# Editing a minibinder against a Reelin domain-containing protein

The target, from a Reelin domain-containing protein of Cicadellidae: MLVRMVMSVMLATLVKTEPPDACETMEPSHGGSPQEGPPPFTFYLHKDTIVSRLSAHFAILGSESQHFTGFMVQARDDASGLPVGQFDTGCLDINTMNCFGGFANTAVHLSSEPKSDAHMRWLPDLDFVGNVTFFATVAQSRKVFWVRHPARKLQVILDVA

The starting binder, an 80-residue minibinder: MSFEEFSRRAIEALQKTFLKEYKAFNEAVKRAKEAAKGDPKEVARIEREAKEMRFEMISSLHDALEELVALLAELGRLLQ

The two are predicted to dock like this:
């Protein structure tokens, strides 16, 4: 009982101050208007198809003139529109948050220091089969940000041997 | 221990070893950038090369995981 409560509290404290509606909108809590058009970053996905036992490598890549300070990423199931799977913690200065009753299904920045790249490892749920879209919110500053950009698509298939 | 549990632990061991090396690499990059902080061109070069190396390291991890999963699947069939 106590261990489960401590783990729940620790998970809640790892979630940044993002409000609950940020799970749906992926908008920063500081308000303002998002930039129009595509973000000036490259979005990378290691493969466009994986088997369900593997992870996917997703990255936000800046340039020498284009750093970013914050991000929020979800892999949303094309069929349901909801974030699925989970992001691996402890890699590349990322945090996670839980959206819509899932676990670690939203990746967020750990620090607000300027970044040239951010890498994430995403794992589909054990039995998941389908198509997901990686959506990314990326902030260069409080006033310069792009919201819920459909960055890359990934197909997840069963590992049948 | 079941074969499924063994397989999961083998995969996790590879990932854990990688993360240790990855963290060590990024700490080394941080120290190199600090040492070069008076030279913006050198800092930019270090950032570019580190970004390329992170990409290669993580791509290599995913390739290795794919091969390990395939090997474990083959071994599982042979053990039945």
């Amino acid at each position: 009982m106590l261990v489960r409560m401590v783990m729940s509290v620790m998970l809640a404290t790892l979630v940044k101050t993002e409000p609950p509606d940020a799970c749906e909108t992926m908008e920063p809590s500081h308000g303002g208007s998002p930039q129009e058009g595509p973000p000036p970053f490259t979005f990378y996905l290691h493969k466009d198809t994986i088997v369900s036992r593997l992870s996917a490598h997703f990255a936000i890549l800046g340039s020498e003139s284009q750093h970013f300070t914050g991000f929020m990423v979800q892999a949303r199931d094309d069929a349901s529109g909801l974030p699925v799977g989970q992001f691996d913690t402890g890699c590349l200065d990322i945090n996670t948050m839980n959206c819509f009753g899932g676990f670690a299904n939203t990746a967020v920045h750990l620090s607000s220091e300027p970044k040239s790249d951010a890498h994430m490892r995403w794992l589909p749920d054990l039995d998941f089969v389908g198509n997901v879209t990686f959506f990314a919110t990326v902030a260069q500053s409080r006033k310069v940000f792009w919201v819920r950009h459909p960055a890359r698509k990934l197909q997840v298939i069963l590992d049948v041997a | 221990m079941s074969f499924e549990e063994f397989s999961r632990r083998a995969i996790e061991a590879l990932q854990k070893t990688f993360l240790k090396e990855y963290k060590a690499f990024n700490e080394a990059v941080k120290r190199a950038k600090e040492a070069a902080k008076g030279d913006p061109k050198e800092v930019a070069r270090i950032e570019r090369e580190a970004k390329e190396m992170r990409f290669e390291m993580i791509s290599s991890l995913h390739d290795a995981l794919e091969e390990l999963v395939a090997l474990l699947a083959e071994l599982g069939r042979l053990l039945q």

Let us begin at the site, a patch of strands bordered by loops. The binder's second helix lay across target strand residues Y44, H57, D117 and H119, reaching the target's E64 and H67 at one end and its K47 and L54 at the other. The first helix touched target C91, L92 and R121. All the structures and binding effects here were predicted by evaluating modelled interfaces, and none was measured.

## 1. S59→D

In this model, S59→D appeared to leave the binder far worse at binding the target. The serine, on helix 2, had only grazed target Y44 and H57, and the variant could not be placed reliably. Perhaps these surroundings could not accommodate a charge, but the contacts did not settle it. The starting design remained the current lead.

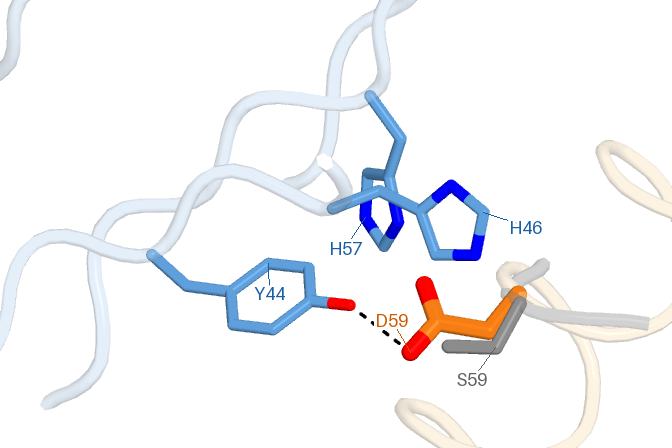
Binder edit S59→D, with the old side chain gray, the new one orange, and target Y44, H46 and H57 blue. These views use one predicted model apiece and draw its polar contacts as dashes; the text goes by what most predictions agree on, which may be fewer bonds.

## 2. I58→L

For the I58→L variant, binding probably deteriorated sharply. The helix 2 isoleucine had rested against target H57 and H119, whereas leucine yielded no trustworthy pose. Because the two are equal in size and differ in branching, shape probably mattered here. The edit was dropped.

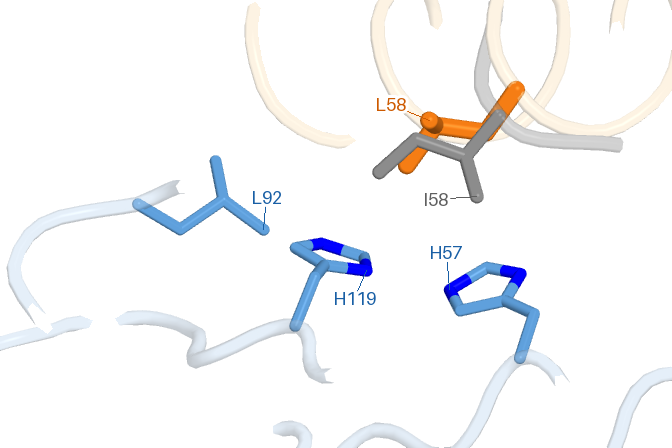
Binder edit I58→L, overlaid on the earlier pose, with target H57, L92 and H119.

## 3. Q15→N and E66→A

Next came Q15→N with E66→A, and predicted binding worsened. On helix 1, Q15 had touched target R121; on helix 2, E66 had met target L54 and formed a salt bridge with target K47. The variant's placement was uncertain. Shortening either side chain could have cost contacts, and neither edit was kept.

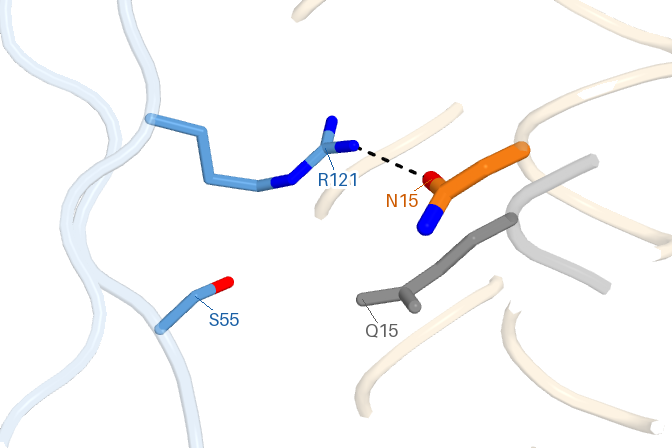
Binder edit Q15→N beside target S55 and R121.

## 4. E66→L and R77→P

The variant with E66→L and R77→P was predicted to bind far less tightly than the current lead, and no dependable pose emerged. Leucine could not have preserved the salt bridge to target K47. Binder R77 had made no lasting contact, but proline might have disrupted the end of helix 2. Both edits were discarded.

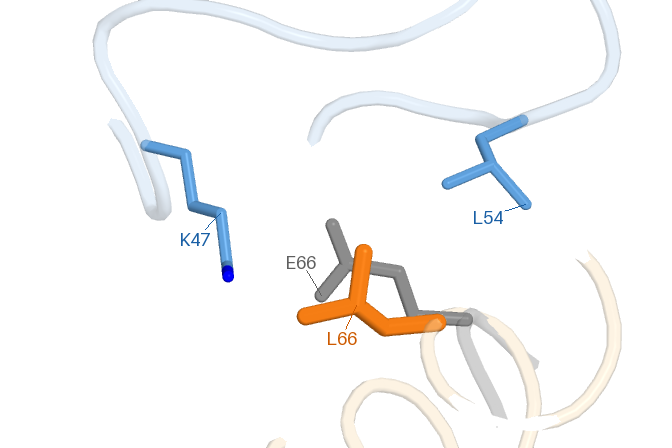
Binder edit E66→L, overlaid on the earlier pose, with target K47 and L54.

## 5. K51→E

The binder bearing K51→E was expected to stick far worse than the current lead. The helix 2 lysine had hydrogen-bonded to the backbone of target G62 and leaned on target D117. The variant's contacts were unresolved, but glutamate plausibly removed a hydrogen-bond donor and brought negative charge beside an aspartate. Lysine stayed.

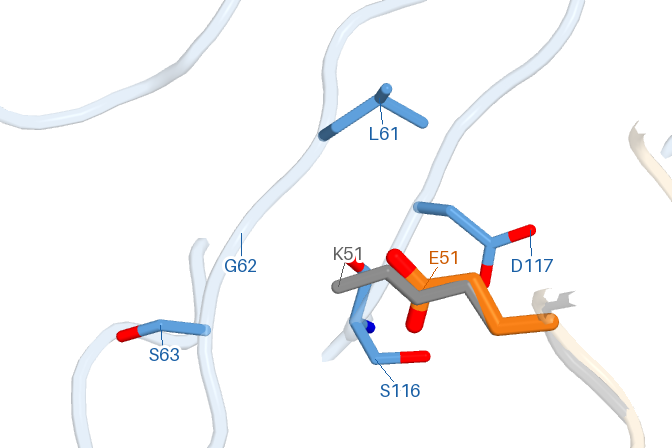
Binder edit K51→E, overlaid on the earlier pose, with target G62, S116 and D117.

## 6. Y22→L and H62→N

The computed affinity conferred by Y22→L and H62→N exceeded that of the current lead. On helix 1, tyrosine had touched target C91 and L92; leucine kept only the latter, which binder L19 now reached too. On helix 2, histidine had lain against target H46, S55, A56 and H57, while asparagine concentrated on H57 and hydrogen-bonded to it. That bond may have outweighed the lost packing, though neither edit was tested alone. Both were carried forward.

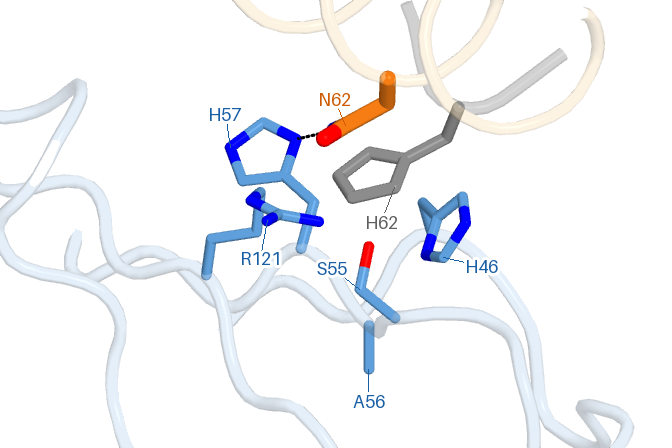
Binder edit H62→N among target H46, S55, A56, H57 and R121.

## 7. L22→Y, E27→K, K51→Q and I58→F

In this model, L22→Y, E27→K, K51→Q and I58→F together appeared to make a better binder. The restored tyrosine hydrogen-bonded to target D93, where leucine had touched target L92. Position 27, also on helix 1, had no stable contact before or after. Glutamine kept the backbone bond to target G62 and added a bond to target S116, as suits an amide that can both donate and accept.

Phenylalanine gave up target L92 but stayed against target H57 and H119, plausible partners for an aromatic ring. Elsewhere, binder N62 gained target H46 and R121, while binder F18 and L61 left target C91. Credit could not be divided, and all four edits entered the current lead.

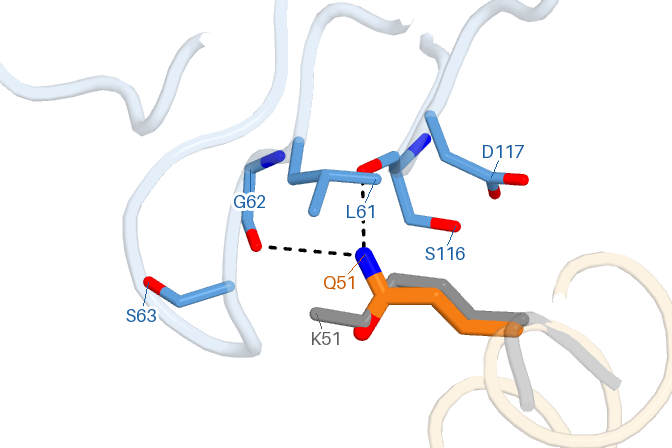
Binder edit K51→Q near target L61, G62, S116 and D117.

## 8. Q51→L and E66→A

For the variant with Q51→L and E66→A, binding probably deteriorated greatly. There was no convincing pose to inspect, but leucine could not have made glutamine's hydrogen bonds to target G62 and S116, nor alanine the salt bridge to target K47. Either loss may have mattered, and the pair was set aside.

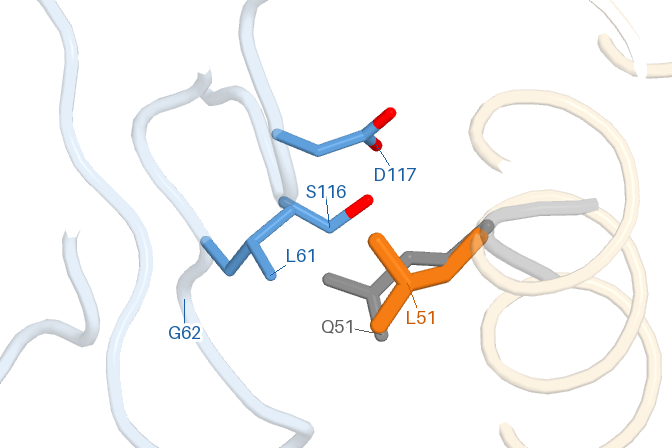
Binder edit Q51→L, overlaid on the earlier pose, with target G62, S116 and D117.

## 9. F55→N

Then it was the turn of F55→N, and predicted binding worsened severely. The helix 2 phenylalanine had pressed against target Y44; with asparagine, the binder's position was unclear. A small polar group presumably could not replace that hydrophobic contact. The current lead stood.

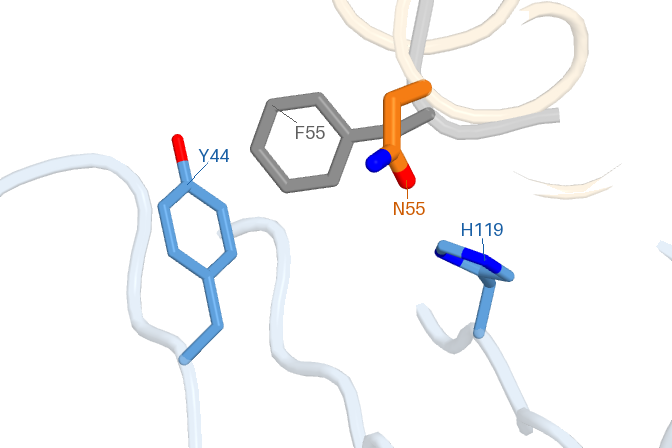
Binder edit F55→N, overlaid on the earlier pose, with target Y44 and H119.

## 10. R54→H and F58→L

The variant with R54→H and F58→L was modelled as binding far less tightly than the current lead, and it could not be positioned with confidence. Binder R54, on helix 2, had hydrogen-bonded to target S116 and paired with target D117, a difficult job for a shorter, mostly neutral histidine. Leucine may again have fitted poorly against target H57 and H119. Neither edit was retained.

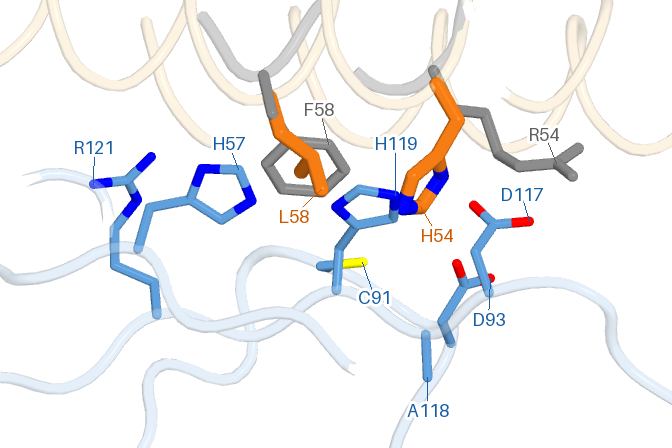
Binder edits R54→H and F58→L, overlaid on the earlier pose, with target H57, D117, H119 and R121.

## 11. E47→K

The binder bearing E47→K was expected to stick much worse than the current lead. The helix 2 glutamate had hydrogen-bonded to target H67. Lysine gave no reliable pose, so we could only infer that this histidine preferred an acceptor or a negative charge. Glutamate stayed.

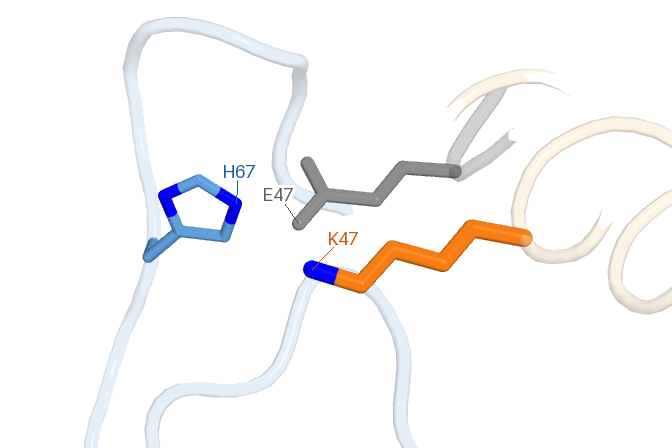
Binder edit E47→K beside target H67.

## 12. N62→D and V69→K

The computed affinity conferred by N62→D and V69→K trailed far behind that of the current lead. Asparagine had hydrogen-bonded to target H57 and R121, and valine, further along helix 2, had nestled against target R53 and L54. The new arrangement was uncertain. Aspartate lacks the amide's donor, and lysine might have been repelled by target R53. Both edits were dropped.

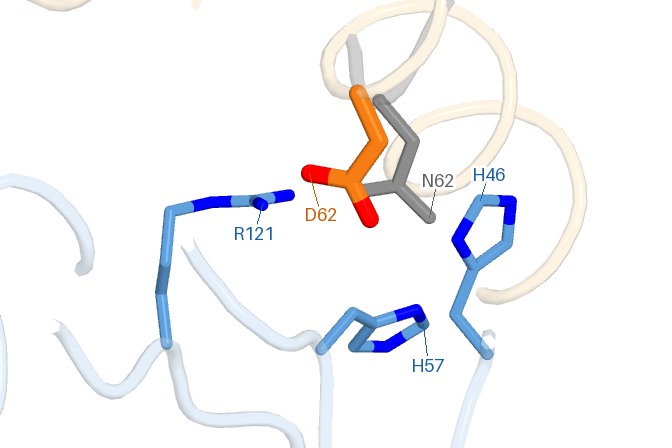
Binder edit N62→D, overlaid on the earlier pose, with target H46, H57 and R121.

## 13. F55→I and S59→D

In this model, F55→I with S59→D appeared to leave the binder better at binding, and the pose shifted. Isoleucine kept the contact with target Y44 and added target L61. Where serine had had no steady partner, aspartate hydrogen-bonded to target Y44 and H57 and touched target H46. Binder N62 traded its bond to target H57 for one to the backbone of target S55. Less favorably, target E64 lost its salt bridge with binder R48 and came near the like charge of binder E47.

Recall that S59→D alone had fared very badly in the starting design. The smaller neighbor may have let aspartate settle in, but other edits had accumulated too. This design became the current lead.

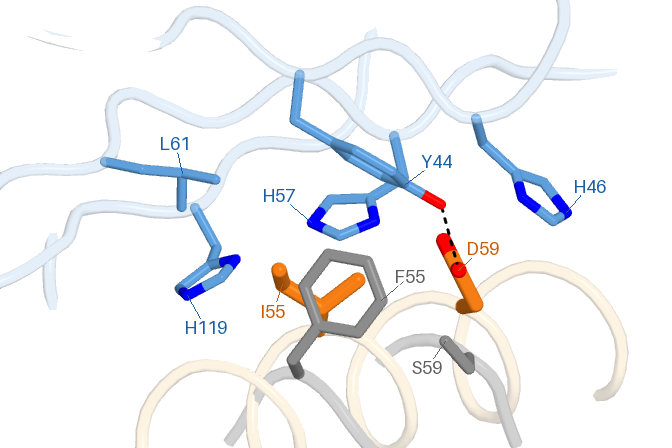
Binder edits F55→I and S59→D with target Y44, H46, H57 and L61.

## 14. L19→N and D59→E

For the variant with L19→N and D59→E, binding probably stayed about the same. On helix 1, leucine had only brushed target C91, whereas asparagine hydrogen-bonded to the backbone of target G90 and touched target L92. The longer glutamate kept the bond to target Y44 but lost that to target H57. Gains and losses may have cancelled, and the edits were not carried forward.

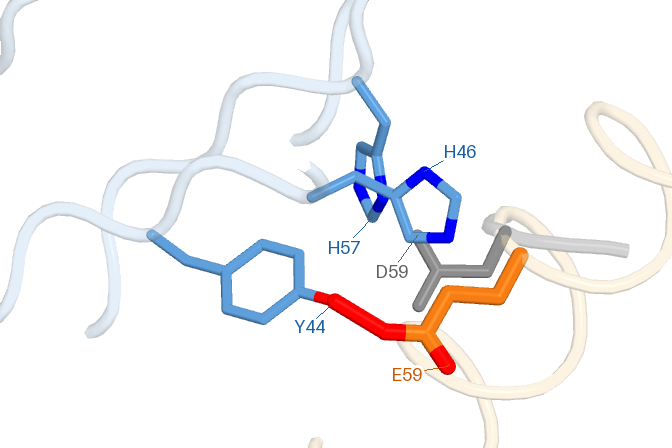
Binder edit D59→E beside target Y44, H46 and H57.

## 15. L19→Y

With L19→Y, predicted binding improved. In place of leucine's glancing contact with target C91, tyrosine lay against target D88, G90 and C91 and hydrogen-bonded to D88. Its ring probably supplied reach and its hydroxyl a partner for the carboxylate. Binder Q15 switched its hydrogen bond from target D88 to target R121, which binder F58 now touched too, and binder E47 no longer crowded target E64. The edit was kept.

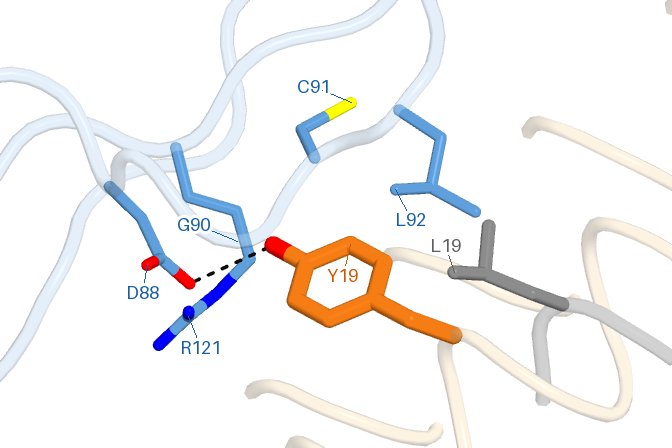
Binder edit L19→Y among target D88, G90, C91, L92 and R121.

## The resulting binder

Design 15 was the best overall, with predicted binding far better than at the start: MSFEEFSRRAIEALQKTFYKEYKAFNKAVKRAKEAAKGDPKEVARIEREAQEMRIEMFDSLNDALEELVALLAELGRLLQ

Its confidently modelled complex carried L19→Y, E27→K, K51→Q, F55→I, I58→F, S59→D and H62→N, with binder position 22 back at tyrosine.

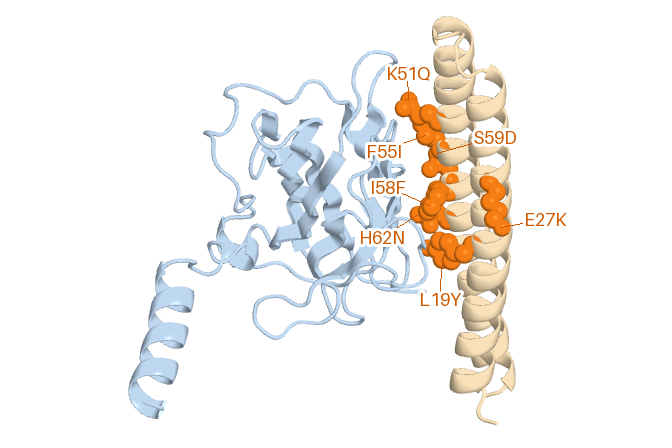
The whole final complex, with the target pale blue, the binder pale orange, and side chains that differ from the start as orange spheres.

## What this target wanted

At the center of helix 2, the predictions favored hydrophobic side chains: isoleucine at 55 against target Y44 and L61, and phenylalanine at 58 against target H57 and H119. Around them, they favored amides at binder positions 51 and 62 and, in the later setting with isoleucine at 55, aspartate at 59. They also favored keeping binder E47 for target H67, binder R54 for target D117, binder E66 for target K47 and binder V69 for target L54. On helix 1, tyrosines at 19 and 22 suited the target's loop aspartates D88 and D93.

The predictions argued against reversing the binder's charge at 47 or 51, against asparagine at 55 and against leucine at 58. Designs that removed the acid at 66 also fared poorly, but those edits always came with others, so that lesson, like every one drawn from grouped edits, was less certain.